Scientist: What surface does this nanobody cover on its target, the HupH hydrogenase expression protein C-terminal domain-containing protein from Nitrosomonadales?

The target sequence: MTVESAKSTARNGTQPHPVFWMRQGKPAASASAELGASAQALLSEIEECALRFAAGGDEVSIDLRCLKSMPEERAMLAALLGHGEVSATIDTIGRSEIYETSVPCVWWVSHRDGEDEIAGELIEIAEVPEVLKGDRRAVAQGLEALCIARSFRVQRAPVATTNHNER

The starting nanobody: EVQLVESGGGLVQAGGSLRLSCAASGRTLRYSIIGWFRQAPGKERTFVARILWFSGDTYYADSVKGRFTISRDNAKNTVYLQMNSLKPEDTAIYYCAAGDIRYSPDQYLYWGQGTQVTVSS

Structure prediction before any mutation:
Amino acid sequence: MTVESAKSTARNGTQPHPVFWMRQGKPAASASAELGASAQALLSEIEECALRFAAGGDEVSIDLRCLKSMPEERAMLAALLGHGEVSATIDTIGRSEIYETSVPCVWWVSHRDGEDEIAGELIEIAEVPEVLKGDRRAVAQGLEALCIARSFRVQRAPVATTNHNER
Amino acid sequence: EVQLVESGGGLVQAGGSLRLSCAASGRTLRYSIIGWFRQAPGKERTFVARILWFSGDTYYADSVKGRFTISRDNAKNTVYLQMNSLKPEDTAIYYCAAGDIRYSPDQYLYWGQGTQVTVSS
């Protein structure tokens, strides 16, 4: 277990630690002072975008690719933002992990490739992150598969006569 | 919801190069998988290359590795297929397609109308 991988300083869930309200406070100020320049710039951007969103602004995303080569800064930013109550995973082409941070509507999204390396990473600021919104075109494909599965089951039992003319 | 328009096809001599473009509109491509497929006369449509918009990760069919390069331009919502060292067997209609990281990588939900590439010997 390494400090960088362990959220060894993670205070998620044990303290009310929203970055916006604790900028001048003791623990948040100390944590912010330990951030490197890139993570501090990203945190400031996240705070600004979240405030605009709360005031009615548009959903946004903030690219975190610059932290790929800075695992300590990435870990510190992740620890400071913390985890909220909602998370999700997508296991299709690679693995995507999504979680709401301790700041409502601020979501951490990461995607790992087939070699389990982070290949994409960003913050979404939204009530529901775009990555979790389905595509209406996909519904028809799913219903077709369901219809086939149901037809296979129905062939084992005759259709009841009572529902064919129930108009 | 996503509209895809291919361009850049044409006639080229064997050994030559051609760049195809796929312009996407309708919605953000952030979580999209954009692929190129091709269909030679009388053959089934086959996979050529794909790019995951989110990460930039690419994957190629063995038959085109080292000769073709897929790339994207975020500002223009456009995907390119650079085709080098073209061979007559690359002759086909090339289709751009869009899928999504939320679904199977073989599920492409939106398709362009295709652009013809002809490689003469």
């Amino acid at each position: 277990m390494t400090v960088e991988s362990a959220k060894s300083t993670a205070r998620n869930g044990t303290q009310p630690h929203p970055v916006f309200w604790m900028r001048q406070g003791k623990p948040a100020a100390s944590a912010s002072a330990e951030l490197g320049a890139s993570a501090q710039a990203l945190l400031s951007e996240i705070e600004e975008c979240a405030l605009r969103f709360a005031a009615g602004g548009d959903e946004v995303s903030i690219d975190l690719r610059c932290l790929k080569s800075m695992p300590e800064e990435r870990a510190m930013l992740a620890a400071l933002l913390g985890h909220g109550e909602v998370s999700a995973t997508i296991d299709t082409i690679g693995r995507s992990e999504i979680y709401e941070t301790s700041v409502p509507c601020v979501w951490w999204v990461s995607h790992r490739d087939g070699e389990d390396e982070i290949a994409g990473e960003l913050i979404e600021i939204a009530e529901v992150p775009e990555v979790l919104k389905g595509d209406r075109r996909a519904v028809a494909q799913g219903l077709e598969a369901l219809c086939i599965a149901r037809s296979f089951r129905v062939q084992r039992a005759p259709v009841a006569t009572t529902n064919h003319n129930e108009r | 919801e996503v509209q895809l328009v291919e361009s850049g096809g044409g006639l080229v001599q064997a050994g030559g190069s051609l760049r195809l473009s796929c312009a996407a509109s309708g919605r953000t491509l952030r979580y999209s998988i954009i692929g190129w497929f091709r269909q030679a006369p009388g053959k089934e449509r086959t996979f050529v290359a794909r790019i995951l918009w989110f990460s930039g990760d690419t994957y190629y069919a063995d038959s085109v590795k080292g000769r073709f390069t897929i790339s994207r331009d975020n500002a223009k919502n456009t995907v390119y297929l650079q085709m080098n060292s073209l061979k007559p067997e690359d002759t086909a209609i090339y289709y751009c397609a869009a899928g999504d990281i939320r679904y199977s990588p073989d599920q492409y939900l939106y398709w362009g109308q295709g652009t013809q590439v002809t490689v003469s010997s």

Colleague: It covers a face of strands and the adjoining loops and helices, where hydrophobic side chains lie among charged ones. All structures and binding effects here come from computation, not measurement. Numbering is sequential along each chain, with no antibody scheme.

Scientist: Each mutant is made from the incumbent, the best design so far, and compared with it. What does D57T/S104G do to the starting nanobody?

Colleague: D57 in CDR2 sits near the target's like-charged D113, and S104 in CDR3 has no stable partner. The calculation strongly disfavors the pair and gives no reliable pose. Removing a repulsion looks sensible, so the contacts don't explain this.

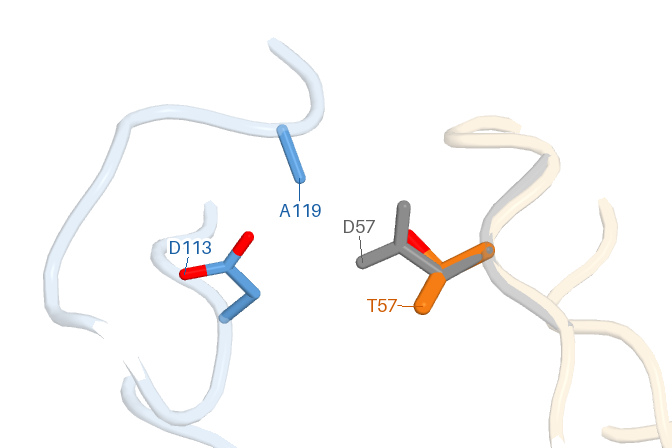
D57T overlaid on the incumbent's pose, with the old side chain gray, the new one orange, and target D113 and A119 blue. These views use one predicted model apiece and draw its polar contacts as dashes; a bond that most other predictions lack is treated as absent in the text.

Scientist: And Y103F/L109F, both in CDR3?

Colleague: Y103 hydrogen-bonds to the backbone of target D135 and touches A138. L109 rests against D135, R137 and A138, with a backbone hydrogen bond to R137. This mutant is predicted to weaken binding greatly. Its placement is uncertain; the lost hydroxyl or the bulkier ring at 109 could be responsible.

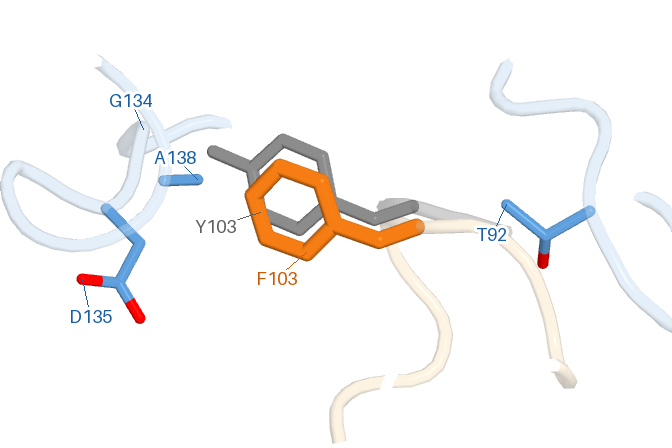
Y103F with target T92, G134, D135 and A138.

Scientist: What about R27H/F54E?

Colleague: R27 in CDR1 forms a salt bridge with target D135, while F54 in CDR2 lies across V109, H111, G120, E121 and L122. Affinity is expected to fall sharply, and no dependable complex emerges. A carboxylate probably suits that partly hydrophobic patch poorly, but the salt bridge may be lost too.

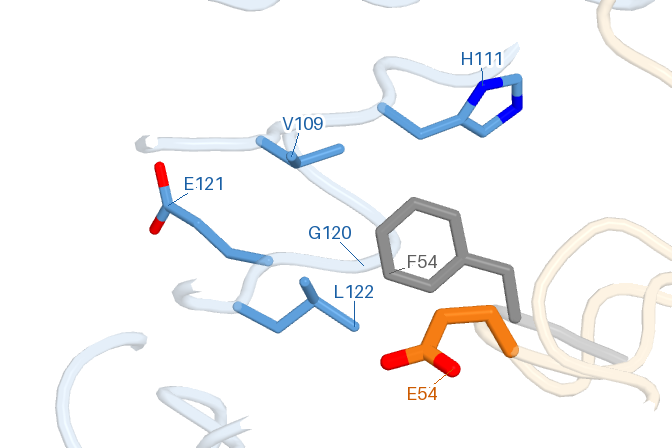
F54E overlaid on the incumbent's pose, with target V109, H111 and G120 to L122.

Scientist: How does L52M/F54Y fare?

Colleague: L52 in CDR2 touches target H111, part of the patch under F54. Together the edits are predicted to be very harmful, leaving no trustworthy contacts to read. Perhaps the patch has little room for an added hydroxyl or a longer neighbor.

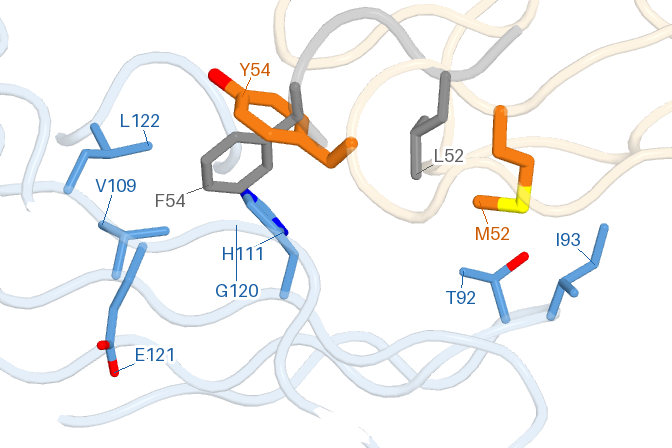
L52M/F54Y with target residues including I93, V109, H111 and L122.

Scientist: And R50D/I101W?

Colleague: R50 in CDR2 leans on target I93, and the backbone of I101 in CDR3 hydrogen-bonds to T92. The mutant is heavily disfavored by the calculation, with no convincing pose. Either the charge reversal or the large indole might disturb the fit against that target loop.

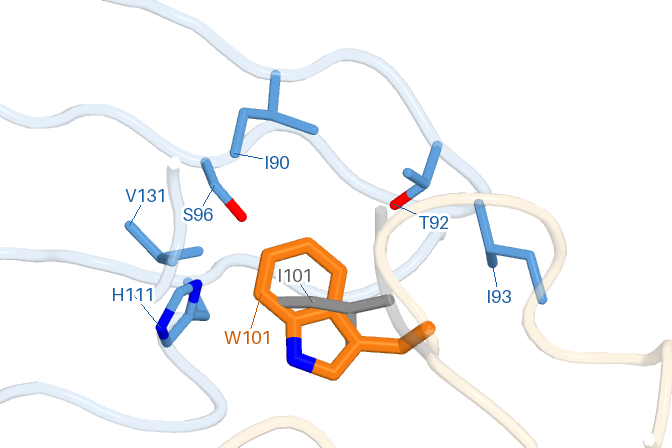
I101W with target residues including I90, T92, I93 and V131.

Scientist: What happens with T28I/R102M?

Colleague: T28 in CDR1 only grazes target E130. R102 in CDR3 lies along V131, K133 and G134, hydrogen-bonding to the K133 backbone. Much weaker binding is predicted, and the arrangement is unresolved. Methionine cannot reproduce arginine's side-chain hydrogen bonding, which may contribute.

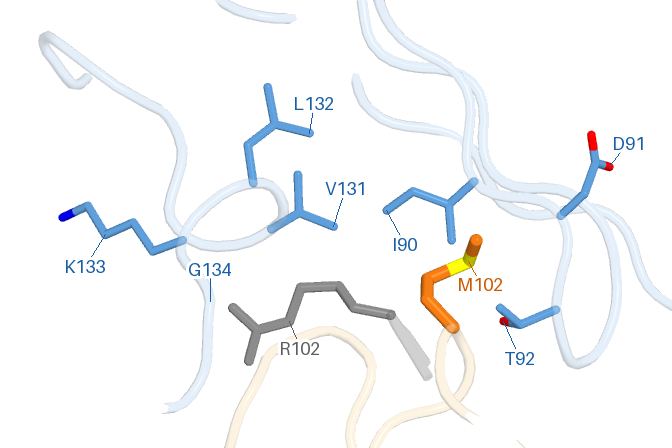
R102M overlaid on the incumbent's pose, with target I90 to T92 and V131 to G134.

Scientist: And Y31N/D57Y?

Colleague: Y31 in CDR1 hydrogen-bonds to target E124 and also contacts E130 and V131; D57 is the acid near D113. These edits are expected to reduce affinity severely. No pose is reliable, though asparagine is plausibly too short to span tyrosine's partners.

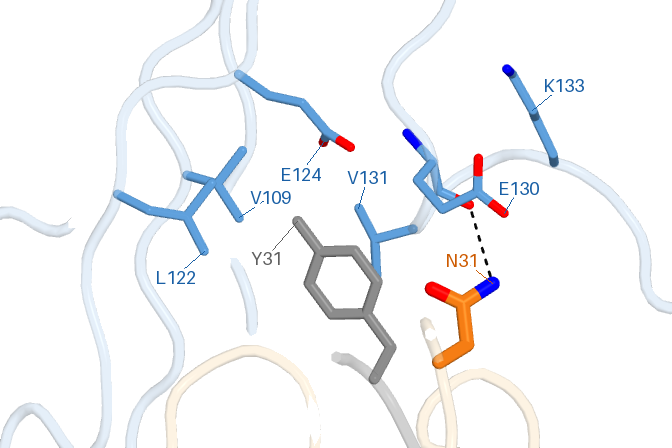
Y31N with target residues including E124, E130 and V131.

Scientist: What of T28P/Y110F?

Colleague: T28 has just its glancing contact, whereas Y110 in CDR3 hydrogen-bonds to target D135 and lies against it and R137. The calculation strongly disfavors the mutant and cannot place it with confidence. Proline may reshape CDR1, or the missing hydroxyl may cost the bond.

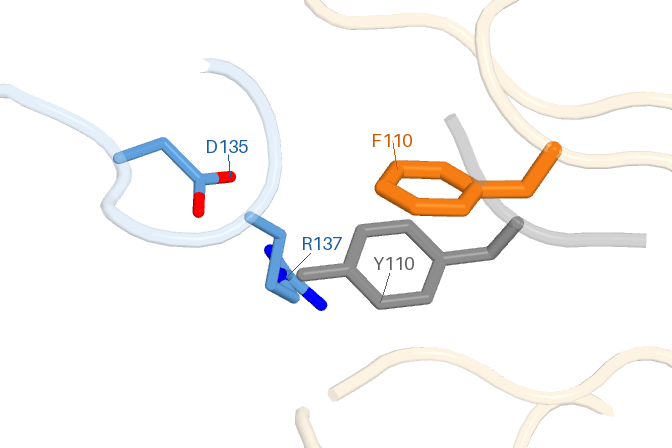
Y110F with target D135 and R137.

Scientist: And I33T/Y103N?

Colleague: I33 in CDR1 touches target I93, and Y103 meets D135 and A138. This combination is predicted to be very harmful, without a credible bound arrangement. Both replacements are smaller and more polar, so lost packing is a reasonable guess. The starting design remains the incumbent.

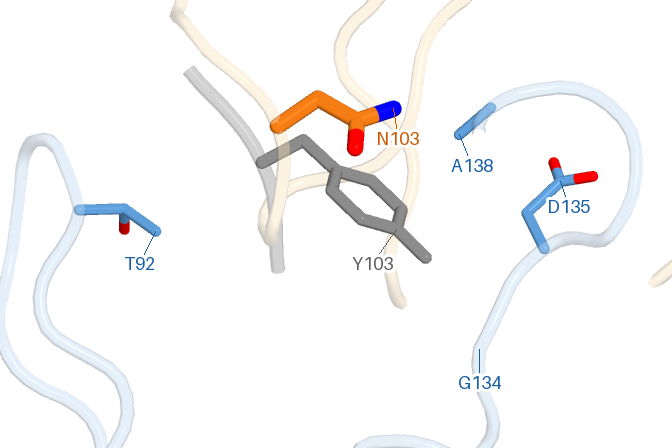
Y103N with target T92, G134, D135 and A138.

Scientist: What does D100S/Q107M do?

Colleague: Both are in CDR3, where D100 has no lasting target contact and Q107 hydrogen-bonds to target Q141. The pair is predicted to strengthen binding greatly, and this mutant becomes the incumbent. S100 still has no steady partner, while M107 lies against A138 and Q141.

Elsewhere, binder Y31 gains target V109, I101 gains V131, and R102 hydrogen-bonds to the L132 backbone. Binder R30 loses its salt bridge to E130, L52 its contact with H111, and R102 its contact with G134. Methionine may suit the helical surface at A138, or removing the charge at 100 may let CDR3 settle; neither edit is isolated.

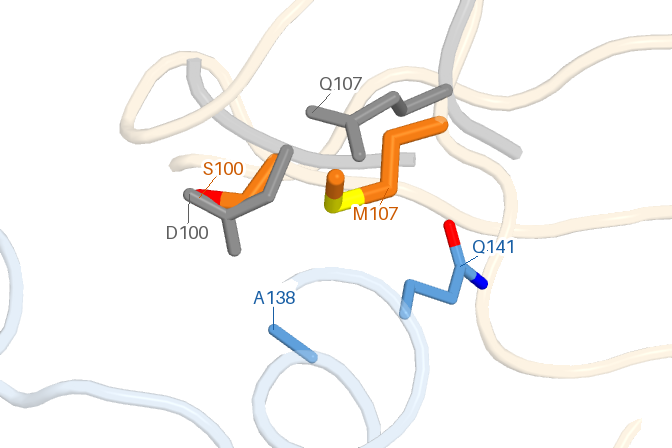
D100S/Q107M with target A138 and Q141.

Scientist: From there, what about F54Y/R102V?

Colleague: F54 still covers its strand patch, and R102 now touches target L132 and bonds to its backbone. A large drop in affinity is expected. Y54 keeps only H111, and V102 touches I90 and V131 without the hydrogen bond. Binder Y31 shifts from V109 to H111. Both the poorer seating of the ring and the lost bond probably matter.

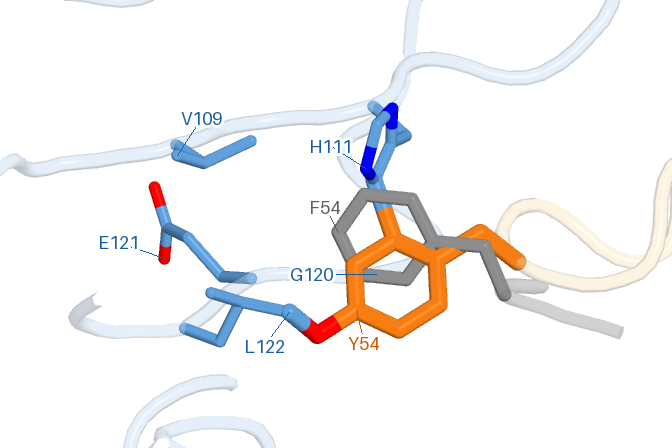
F54Y with target V109, H111 and G120 to L122.

Scientist: And S55N/R102T?

Colleague: S55 in CDR2 touches target A119, and R102 holds L132. The calculation disfavors this by a wide margin. N55 retains A119, while T102 bonds to the V131 backbone instead. Binder R30 loses L122 and Y31 loses V109, suggesting that the changes unsettle CDR1 as well.

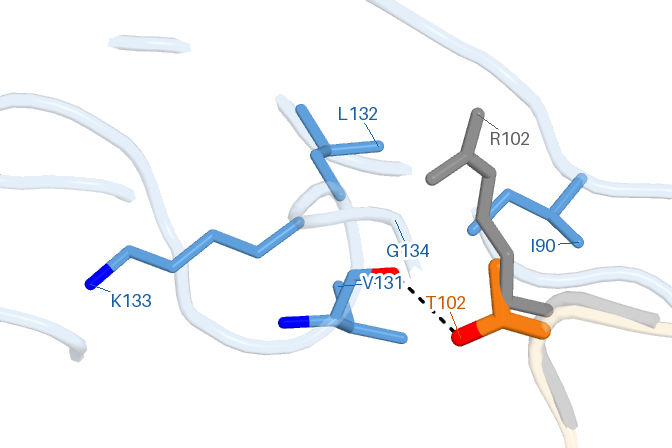
R102T with target I90 and V131 to G134.

Scientist: How about I33P/S55D?

Colleague: In this incumbent I33 just brushes target I93, and S55 meets A119. The edits are predicted to weaken binding drastically, with no dependable pose. Proline could distort the backbone, and aspartate adds negative charge in the neighborhood of target D113.

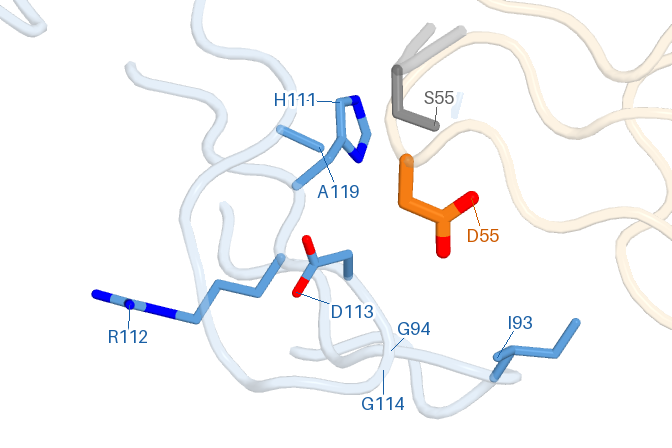
S55D with target residues including H111, D113 and A119.

Scientist: And L52I/S55G?

Colleague: L52 now rests on target I93, with S55 against A119. This mutant is expected to enhance affinity and becomes the incumbent. I52 keeps I93, while G55 only skims A119 and G120. The contacts don't explain the gain, though glycine may ease the CDR2 turn or isoleucine may fit more snugly.

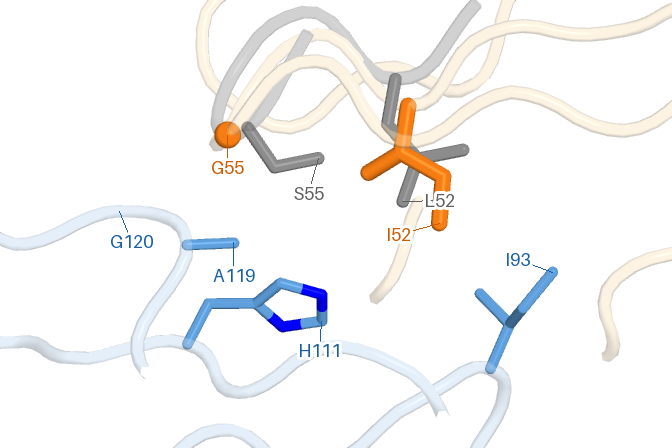
L52I/S55G with target I93, H111, A119 and G120.

Scientist: What does L109H/Y110M do?

Colleague: L109 contacts target D135, R137 and A138, with its backbone bond to R137; Y110 bonds to D135 and touches R137. The pair is predicted to be harmful, so the incumbent stays. H109 keeps those neighbors and bonds to D135, but the bond to R137 goes, and M110 touches only R137. Binder Y103 loses packing against G134 and D135, and M107 against A138, so this part of CDR3 seems to loosen.

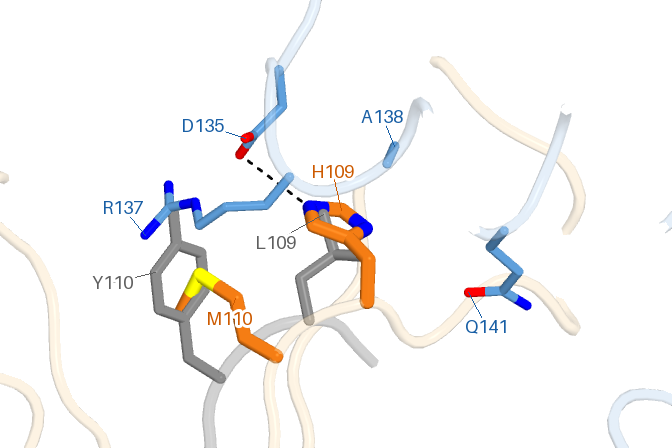
L109H/Y110M with target D135, R137, A138 and Q141.

Scientist: Which design is best overall?

Colleague: The one carrying L52I/S55G/D100S/Q107M. The calculation strongly favors it over the start, with moderate confidence in its interface.

Its sequence: EVQLVESGGGLVQAGGSLRLSCAASGRTLRYSIIGWFRQAPGKERTFVARIIWFGGDTYYADSVKGRFTISRDNAKNTVYLQMNSLKPEDTAIYYCAAGSIRYSPDMYLYWGQGTQVTVSS

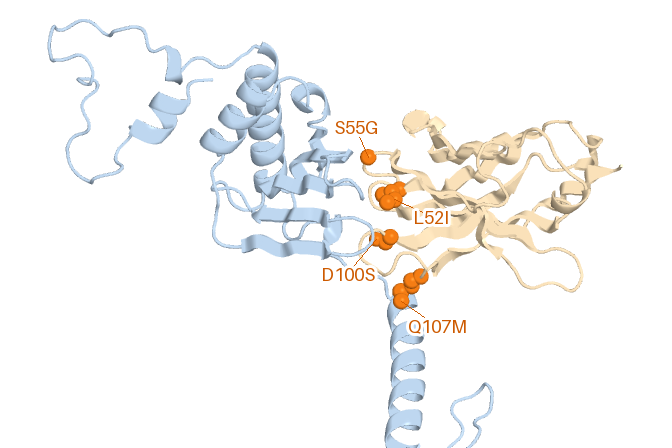
The whole final complex, with the target pale blue, the binder pale orange, and the side chains changed by L52I/S55G/D100S/Q107M as orange spheres.

Scientist: So what does this target want from a binder?

Colleague: On the strands, the predictions favor a plain aromatic ring at binder position 54, a tyrosine at 31 bonding to target E124, and R30 reaching S61. Binder I33, R50, I52 and P105 supply nonpolar contact around target I93, and glycine suits 55 alongside I52. In CDR3, they favor I101 against target T92 and V131, arginine at 102 bonding to the target backbone, and tyrosines at 103 and 110 bonding to D135. Hydrophobic M107 and L109 cover the helix around target A138, with an uncharged serine accompanying them at 100.

They disfavor mutants that put tyrosine or an acid at 54, replace R102 or those tyrosines, or bring proline into CDR1. Mutants that remove binder D57 are disfavored too, despite its like-charged neighbor. Because every edit comes paired with another, these are cautions about combinations more than verdicts on single residues.